Student: Which surface of the target does this binder cover? The target is a bacterial Phage-Barnase-EndoU-ColicinE5/D-RelE like nuclease 2 domain-containing protein, and the binder is a 91-residue miniprotein.

Target sequence: MNDEPLIFIDHNGRKIRLTSERQNHILEHPEMLEQLNKIRETISSPEIVIATDADKTVHVYHRYYNTTPVTSKFLLVVVKMLDDDAFILTAFFSNRSKKGSILWQA

Starting binder: QNYELDPNLSIAEQKEDALSMMNGYAYFLKDAVEAEDKEAFSAASSFLADSEFKEYVELGKNFLKEHDPELYEKEVKEVEEIKAKAEAKLQ

In silico complex, binder last:
């Protein structure tokens, strides 16, 4: 009944929302099935957070994983940052980090 | 700079990497369109306007076309359908 978003807490204590609609869309991709725990971990303990060059309000949280359902080893979680809100846009695996300005690095 | 398609990976591993990159792009756009969210679509568009990411996706597409043309046609068709739907829905 209640379509409440999941709330993740990032490495700086900021709340990041994942709506059930976006969660469903991410999980429609087969390699993202059962990967919600990695999304949570990447938000809470990223290795690098990048602000994209084209849009500084888009931040990409990265975490390396030795074992994934595919050959790509980085999980990228793309977050939109607003003044009073932050929410996950999408997440996917890649073998590259996103180019941009480094906001945080472990 | 650390990652390009690694020629030491098996062909199967390289195909999965290429597919993952193409699908990440497609699902980012699909999510933005299905949410009818202009901010998500704008973010997806700016993400893909970055020439480095665009180049990497094209490398993956070319690799699939060369080494598994049947999978390429299937996956490219799906990606193109998602892209066309997104462009038609958002101005």

Tutor: It covers a sheet bearing target V78, L89, T90 and F92, the helical residues R22, H25 and E28, and loops around A54, T71 and K98. All the structures and outcomes we discuss are computed, and none has been checked by experiment.

Student: What does G24I do, in the binder's first helix?

Tutor: The modelled interface improves greatly. Glycine only grazes target F92, whereas isoleucine rests against the ring, plausibly filling a gap. Binder F28 also reaches F92, and binder Y27 gains a hydrogen bond to target T90, although binder S20 loses its bond to the target's F93 backbone. This variant becomes the incumbent, the design that further edits build on.

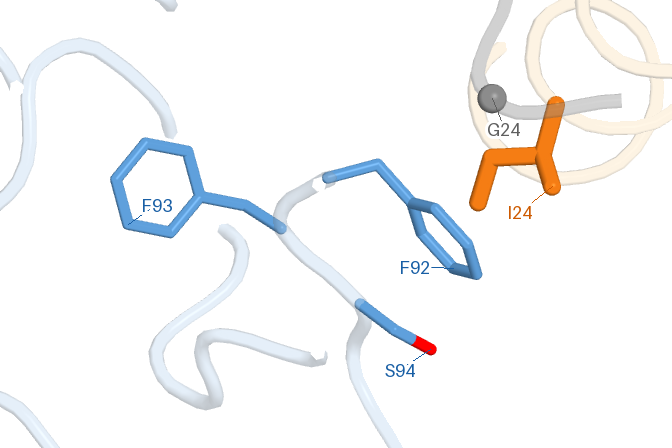
G24I beside target F92, F93 and S94, with the old side chain gray, the new one orange and target residues blue. These views use one predicted model apiece and draw its polar contacts as dashes; the text counts only contacts that most of the models share.

Student: And E34D, further along that helix?

Tutor: It is predicted to be deleterious. The shorter aspartate escapes the like charge of target E28 but gives up contact with target H25, which may matter more. E34 stays.

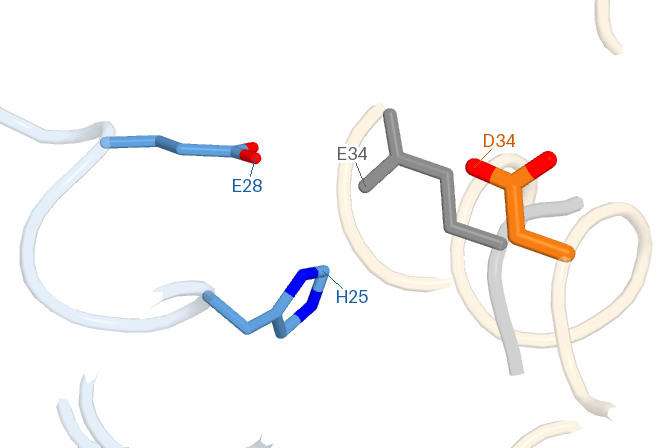
E34D with target H25 and E28.

Student: What about E36H, in the following loop?

Tutor: Predicted affinity is lower. Histidine removes a negative charge near target E21 and hardly reaches that residue. Binder Y3, A40 and F47 lose contacts elsewhere, but the local change doesn't explain the result.

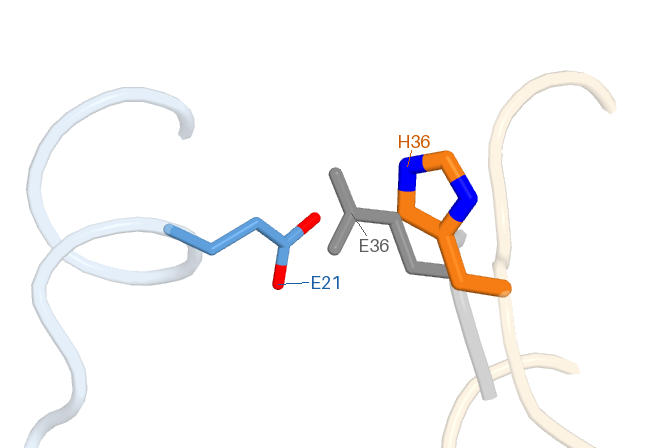
E36H near target E21.

Student: How does Y56H fare, in the third helix?

Tutor: It is computed to be unfavorable. Both rings lie against target R96, but only tyrosine hydrogen-bonds to target S94. Histidine is probably too short to do both jobs.

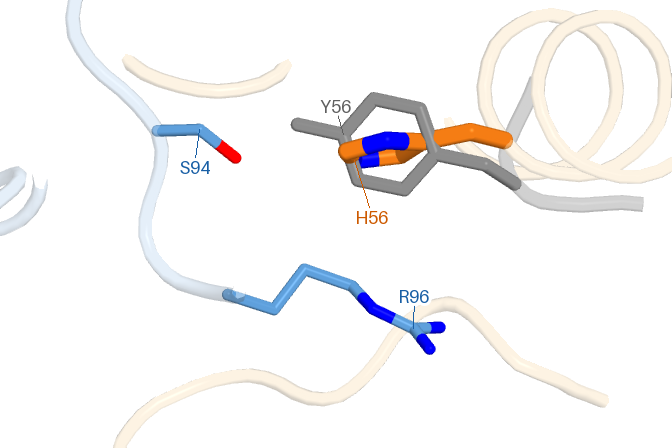
Y56H with target S94 and R96.

Student: What happens with I24W?

Tutor: The modelled interface deteriorates sharply. Tryptophan touches target F92 and hydrogen-bonds to T90, yet the binder shifts, and its Y27 and F28 lose their respective contacts with T90 and F92. The large ring seems to displace its neighbors, so isoleucine stays.

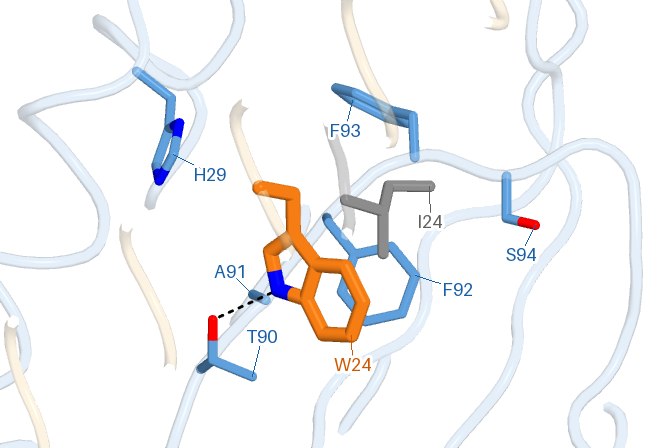
I24W among target H29, T90 and F92.

Student: And E16S, earlier in the first helix?

Tutor: It is predicted to be strongly deleterious. Glutamate lies against target T71, and with serine the binder cannot be placed reliably. Reaching that loop may require a longer side chain.

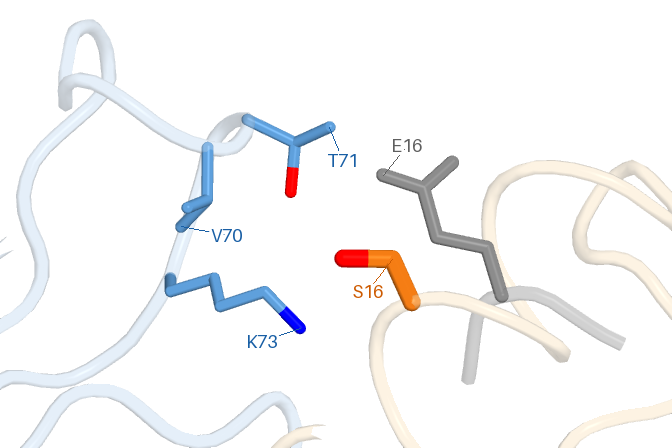
E16S beside target V70, T71 and K73.

Student: What does E52D do, in the third helix?

Tutor: Predicted affinity is higher. Aspartate keeps the salt bridge to target K98 and the contact with K99, while also nestling against K98 and hydrogen-bonding to the K99 backbone. The same charge on a shorter arm apparently fits this lysine-rich loop better. The incumbent is now G24I/E52D.

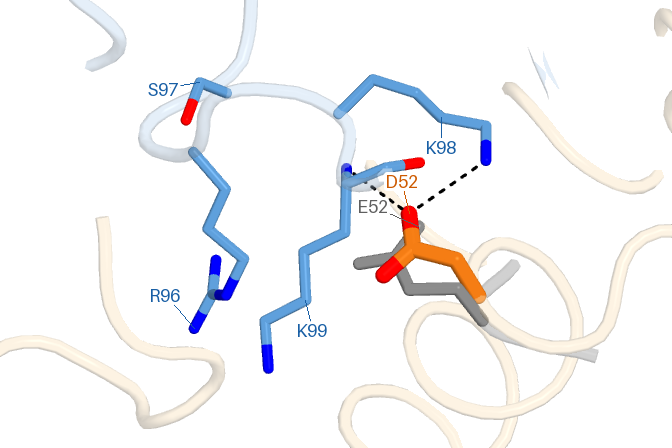
E52D with the target loop from R96 to K99.

Student: How about F47A, in the second helix?

Tutor: It is computed to be highly unfavorable. Phenylalanine spans target T52, V78 and K98, and with alanine no dependable binding arrangement emerges. A methyl group presumably cannot replace that broad nonpolar surface.

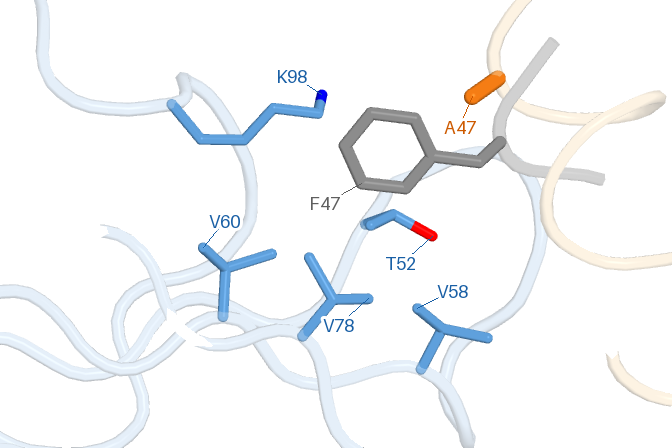
F47A laid onto the earlier design's pose, with target T52, V78 and K98.

Student: And D50Q, in the loop after that helix?

Tutor: Predicted affinity is far lower. Aspartate hydrogen-bonds to the backbone of target D53 and A54 and forms a salt bridge with K98, linking separate target loops. With glutamine, the binder's placement becomes uncertain. The lost charge, the added length or both could be responsible.

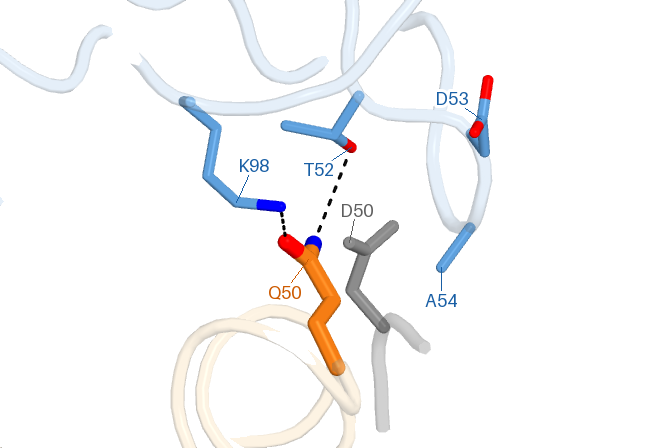
D50Q with target D53, A54 and K98.

Student: What about E13R, in the first helix?

Tutor: The modelled interface deteriorates severely. Glutamate contacts target T71, while the arginine variant has no trustworthy docked structure. Charge reversal or bulk may be the cause, but the contact alone doesn't explain so large an effect.

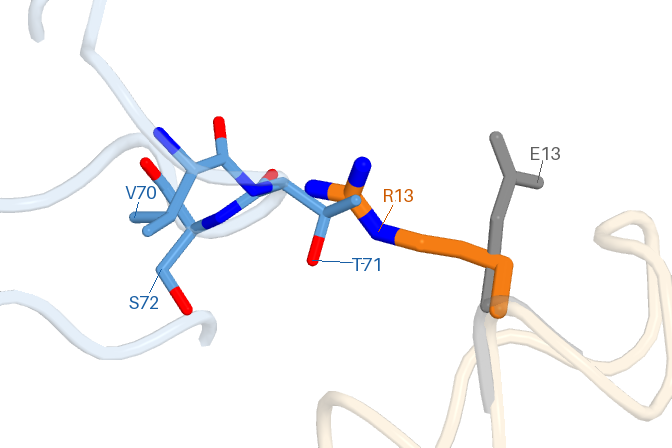
E13R laid onto the earlier design's pose, beside target V70, T71 and S72.

Student: How does S46A turn out, in the second helix?

Tutor: It is predicted to be deleterious. Either residue touches target D55, though elsewhere binder D17 loses its hydrogen bond to target N95. A hydroxyl may suit the acidic neighbor better, but the contacts offer no clear reason.

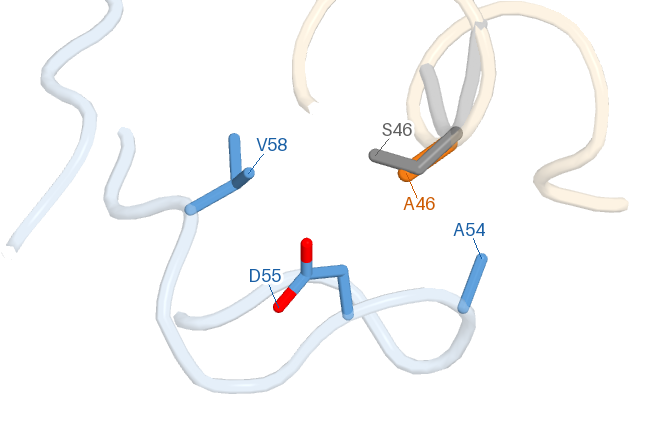
S46A with target A54, D55 and V58.

Student: And Y27H, in the first helix?

Tutor: It is predicted to be neutral. Both rings sit against target E28 and H29, and a hydrogen bond to the E28 backbone gives way to one with H29. That looks like an even trade, and the incumbent keeps tyrosine.

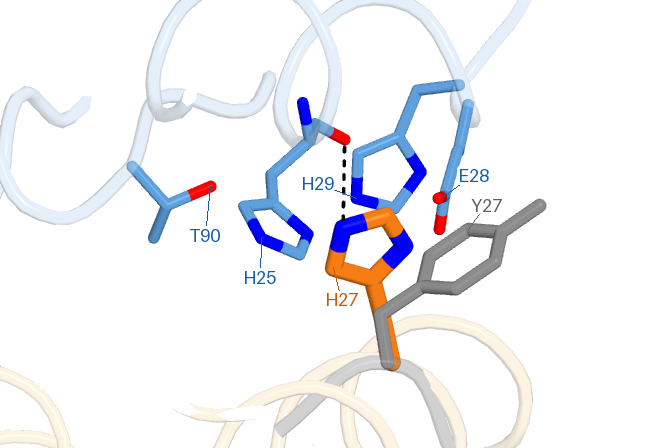
Y27H among target H25, E28, H29 and T90.

Student: What does I24M do?

Tutor: Predicted affinity is lower. Methionine keeps the contact with target F92 and adds H29, so touching more residues is no guarantee of improvement. Its longer, more flexible chain may cost more to hold in place.

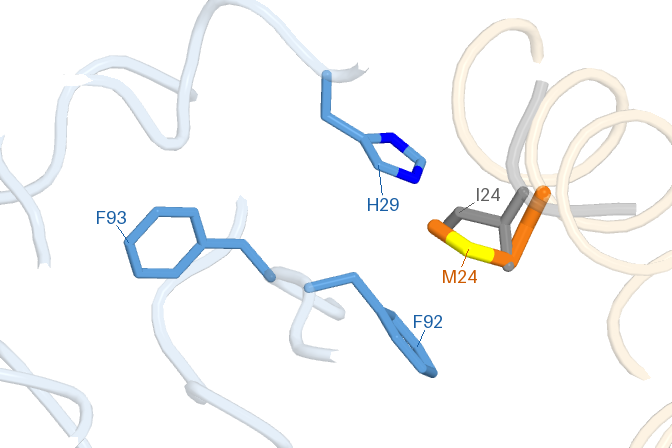
I24M with target H29, F92 and F93.

Student: How about A43Y, in the second helix?

Tutor: It is computed to be very unfavorable. Alanine tucks against target K80 and L89, whereas tyrosine extends across V78, L89 and T90. Binder A40 loses target F87, and binder D50 loses its bond to the target's D53 backbone. The ring probably crowds a closely fitting helix.

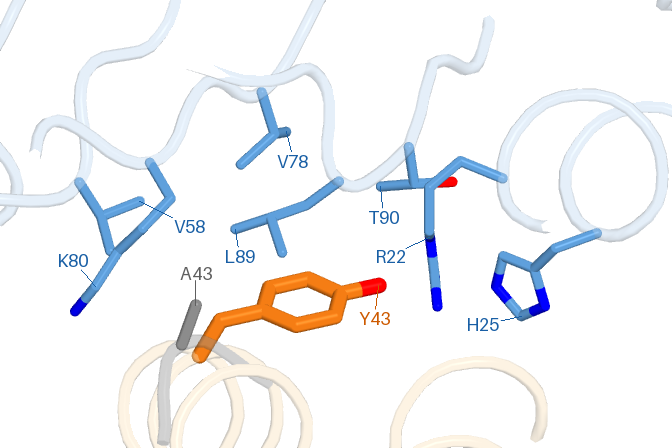
A43Y with target V78, K80, L89 and T90.

Student: And A43S at the same position?

Tutor: The modelled interface deteriorates greatly here too. Serine retains target K80 and L89, but binder E39 and A40 lose target F87, and binder F28 loses target F92. Together with tyrosine, this suggests the site needs something both small and nonpolar. Alanine stays.

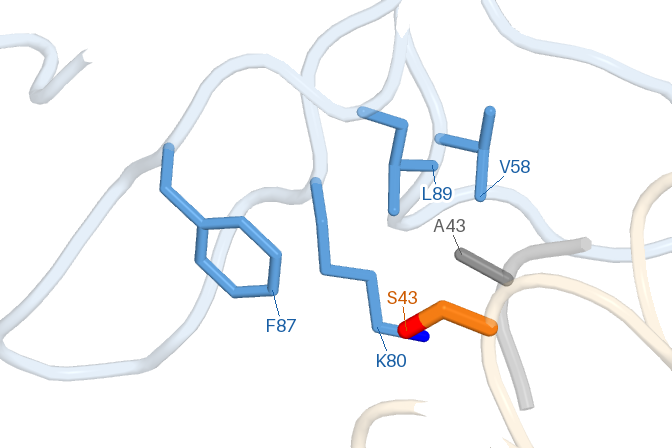
A43S with target K80, F87 and L89.

Student: What happens with I24N?

Tutor: It is predicted to be beneficial. Asparagine still meets target F92 and adds a hydrogen bond to the F93 backbone. Close to isoleucine in size, it plausibly fills the same space while its amide satisfies a polar group on the strand. Binder D17 also switches its hydrogen bond from target N95 to T71. This variant becomes the incumbent, with D52 retained.

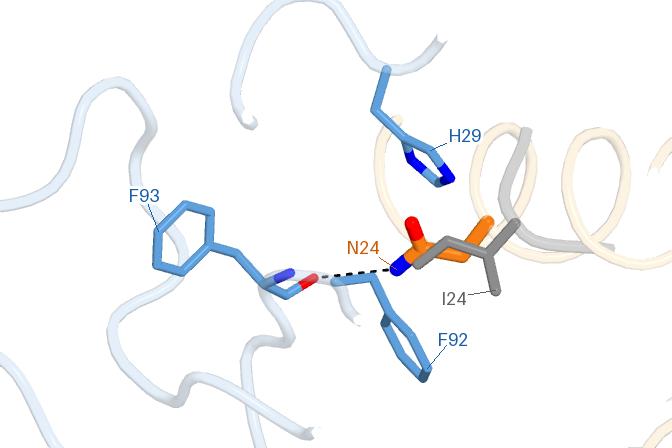
I24N with target H29, F92 and F93.

Student: What does Y27H do with N24 in place?

Tutor: Predicted affinity is essentially unchanged. Here tyrosine leans on target E28 and H29, while histidine hydrogen-bonds to target H25, H29 and T90. Those bonds may only repay the cost of taking polar groups out of water. Tyrosine is kept.

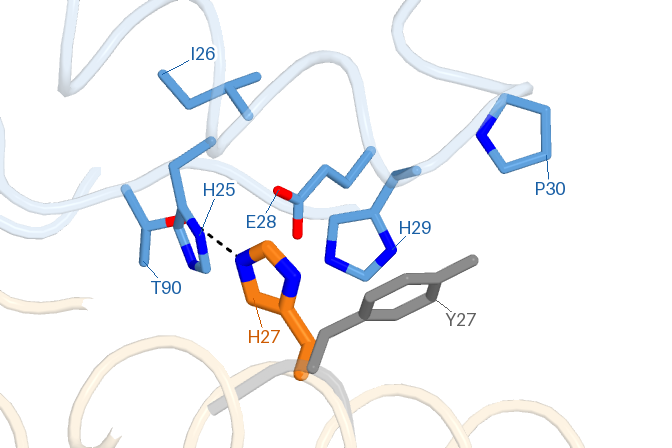
Y27H beside target H25, E28, H29 and T90.

Student: Which design is best overall?

Tutor: It is G24N/E52D relative to the start. Its interface is modelled with confidence and is computed to be far more favorable than the original.

Final binder: QNYELDPNLSIAEQKEDALSMMNNYAYFLKDAVEAEDKEAFSAASSFLADSDFKEYVELGKNFLKEHDPELYEKEVKEVEEIKAKAEAKLQ

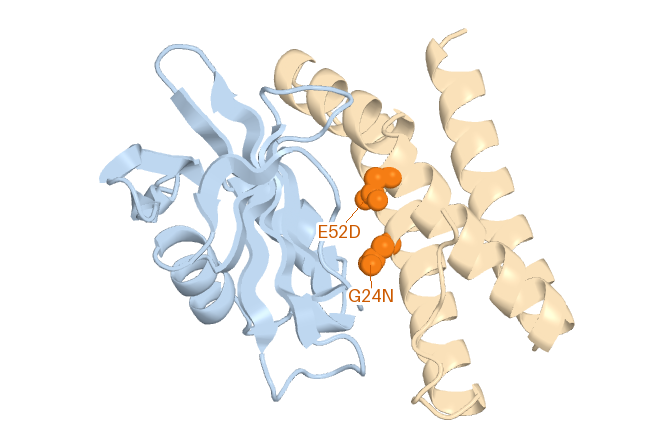
The final complex, with the target pale blue, the binder pale orange and the G24N/E52D side chains as orange spheres.

Student: So what does this target want from a binder?

Tutor: The predictions favor a close fit over the sheet. Binder position 24 does best with a medium-sized side chain that meets target F92 and bonds to the F93 backbone. Binder 43 suits alanine against target K80 and L89, and binder 47 suits a large aromatic ring by target V78.

Around that center, they favor aspartates at binder 50 and 52, pairing with target K98 and bonding to loop backbones, and tyrosine at binder 56 to reach target S94. They also favor keeping binder E13 and E16 near target T71, along with binder E34 and S46. Binder 27 accepts either tyrosine or histidine.

They argue against glycine or long, bulky side chains at binder 24, bulk or polarity at 43, trimming the ring at 47, and giving up the acidic residues at 13, 16 and 50. A new contact is best judged together with whatever the rest of the modelled interface loses.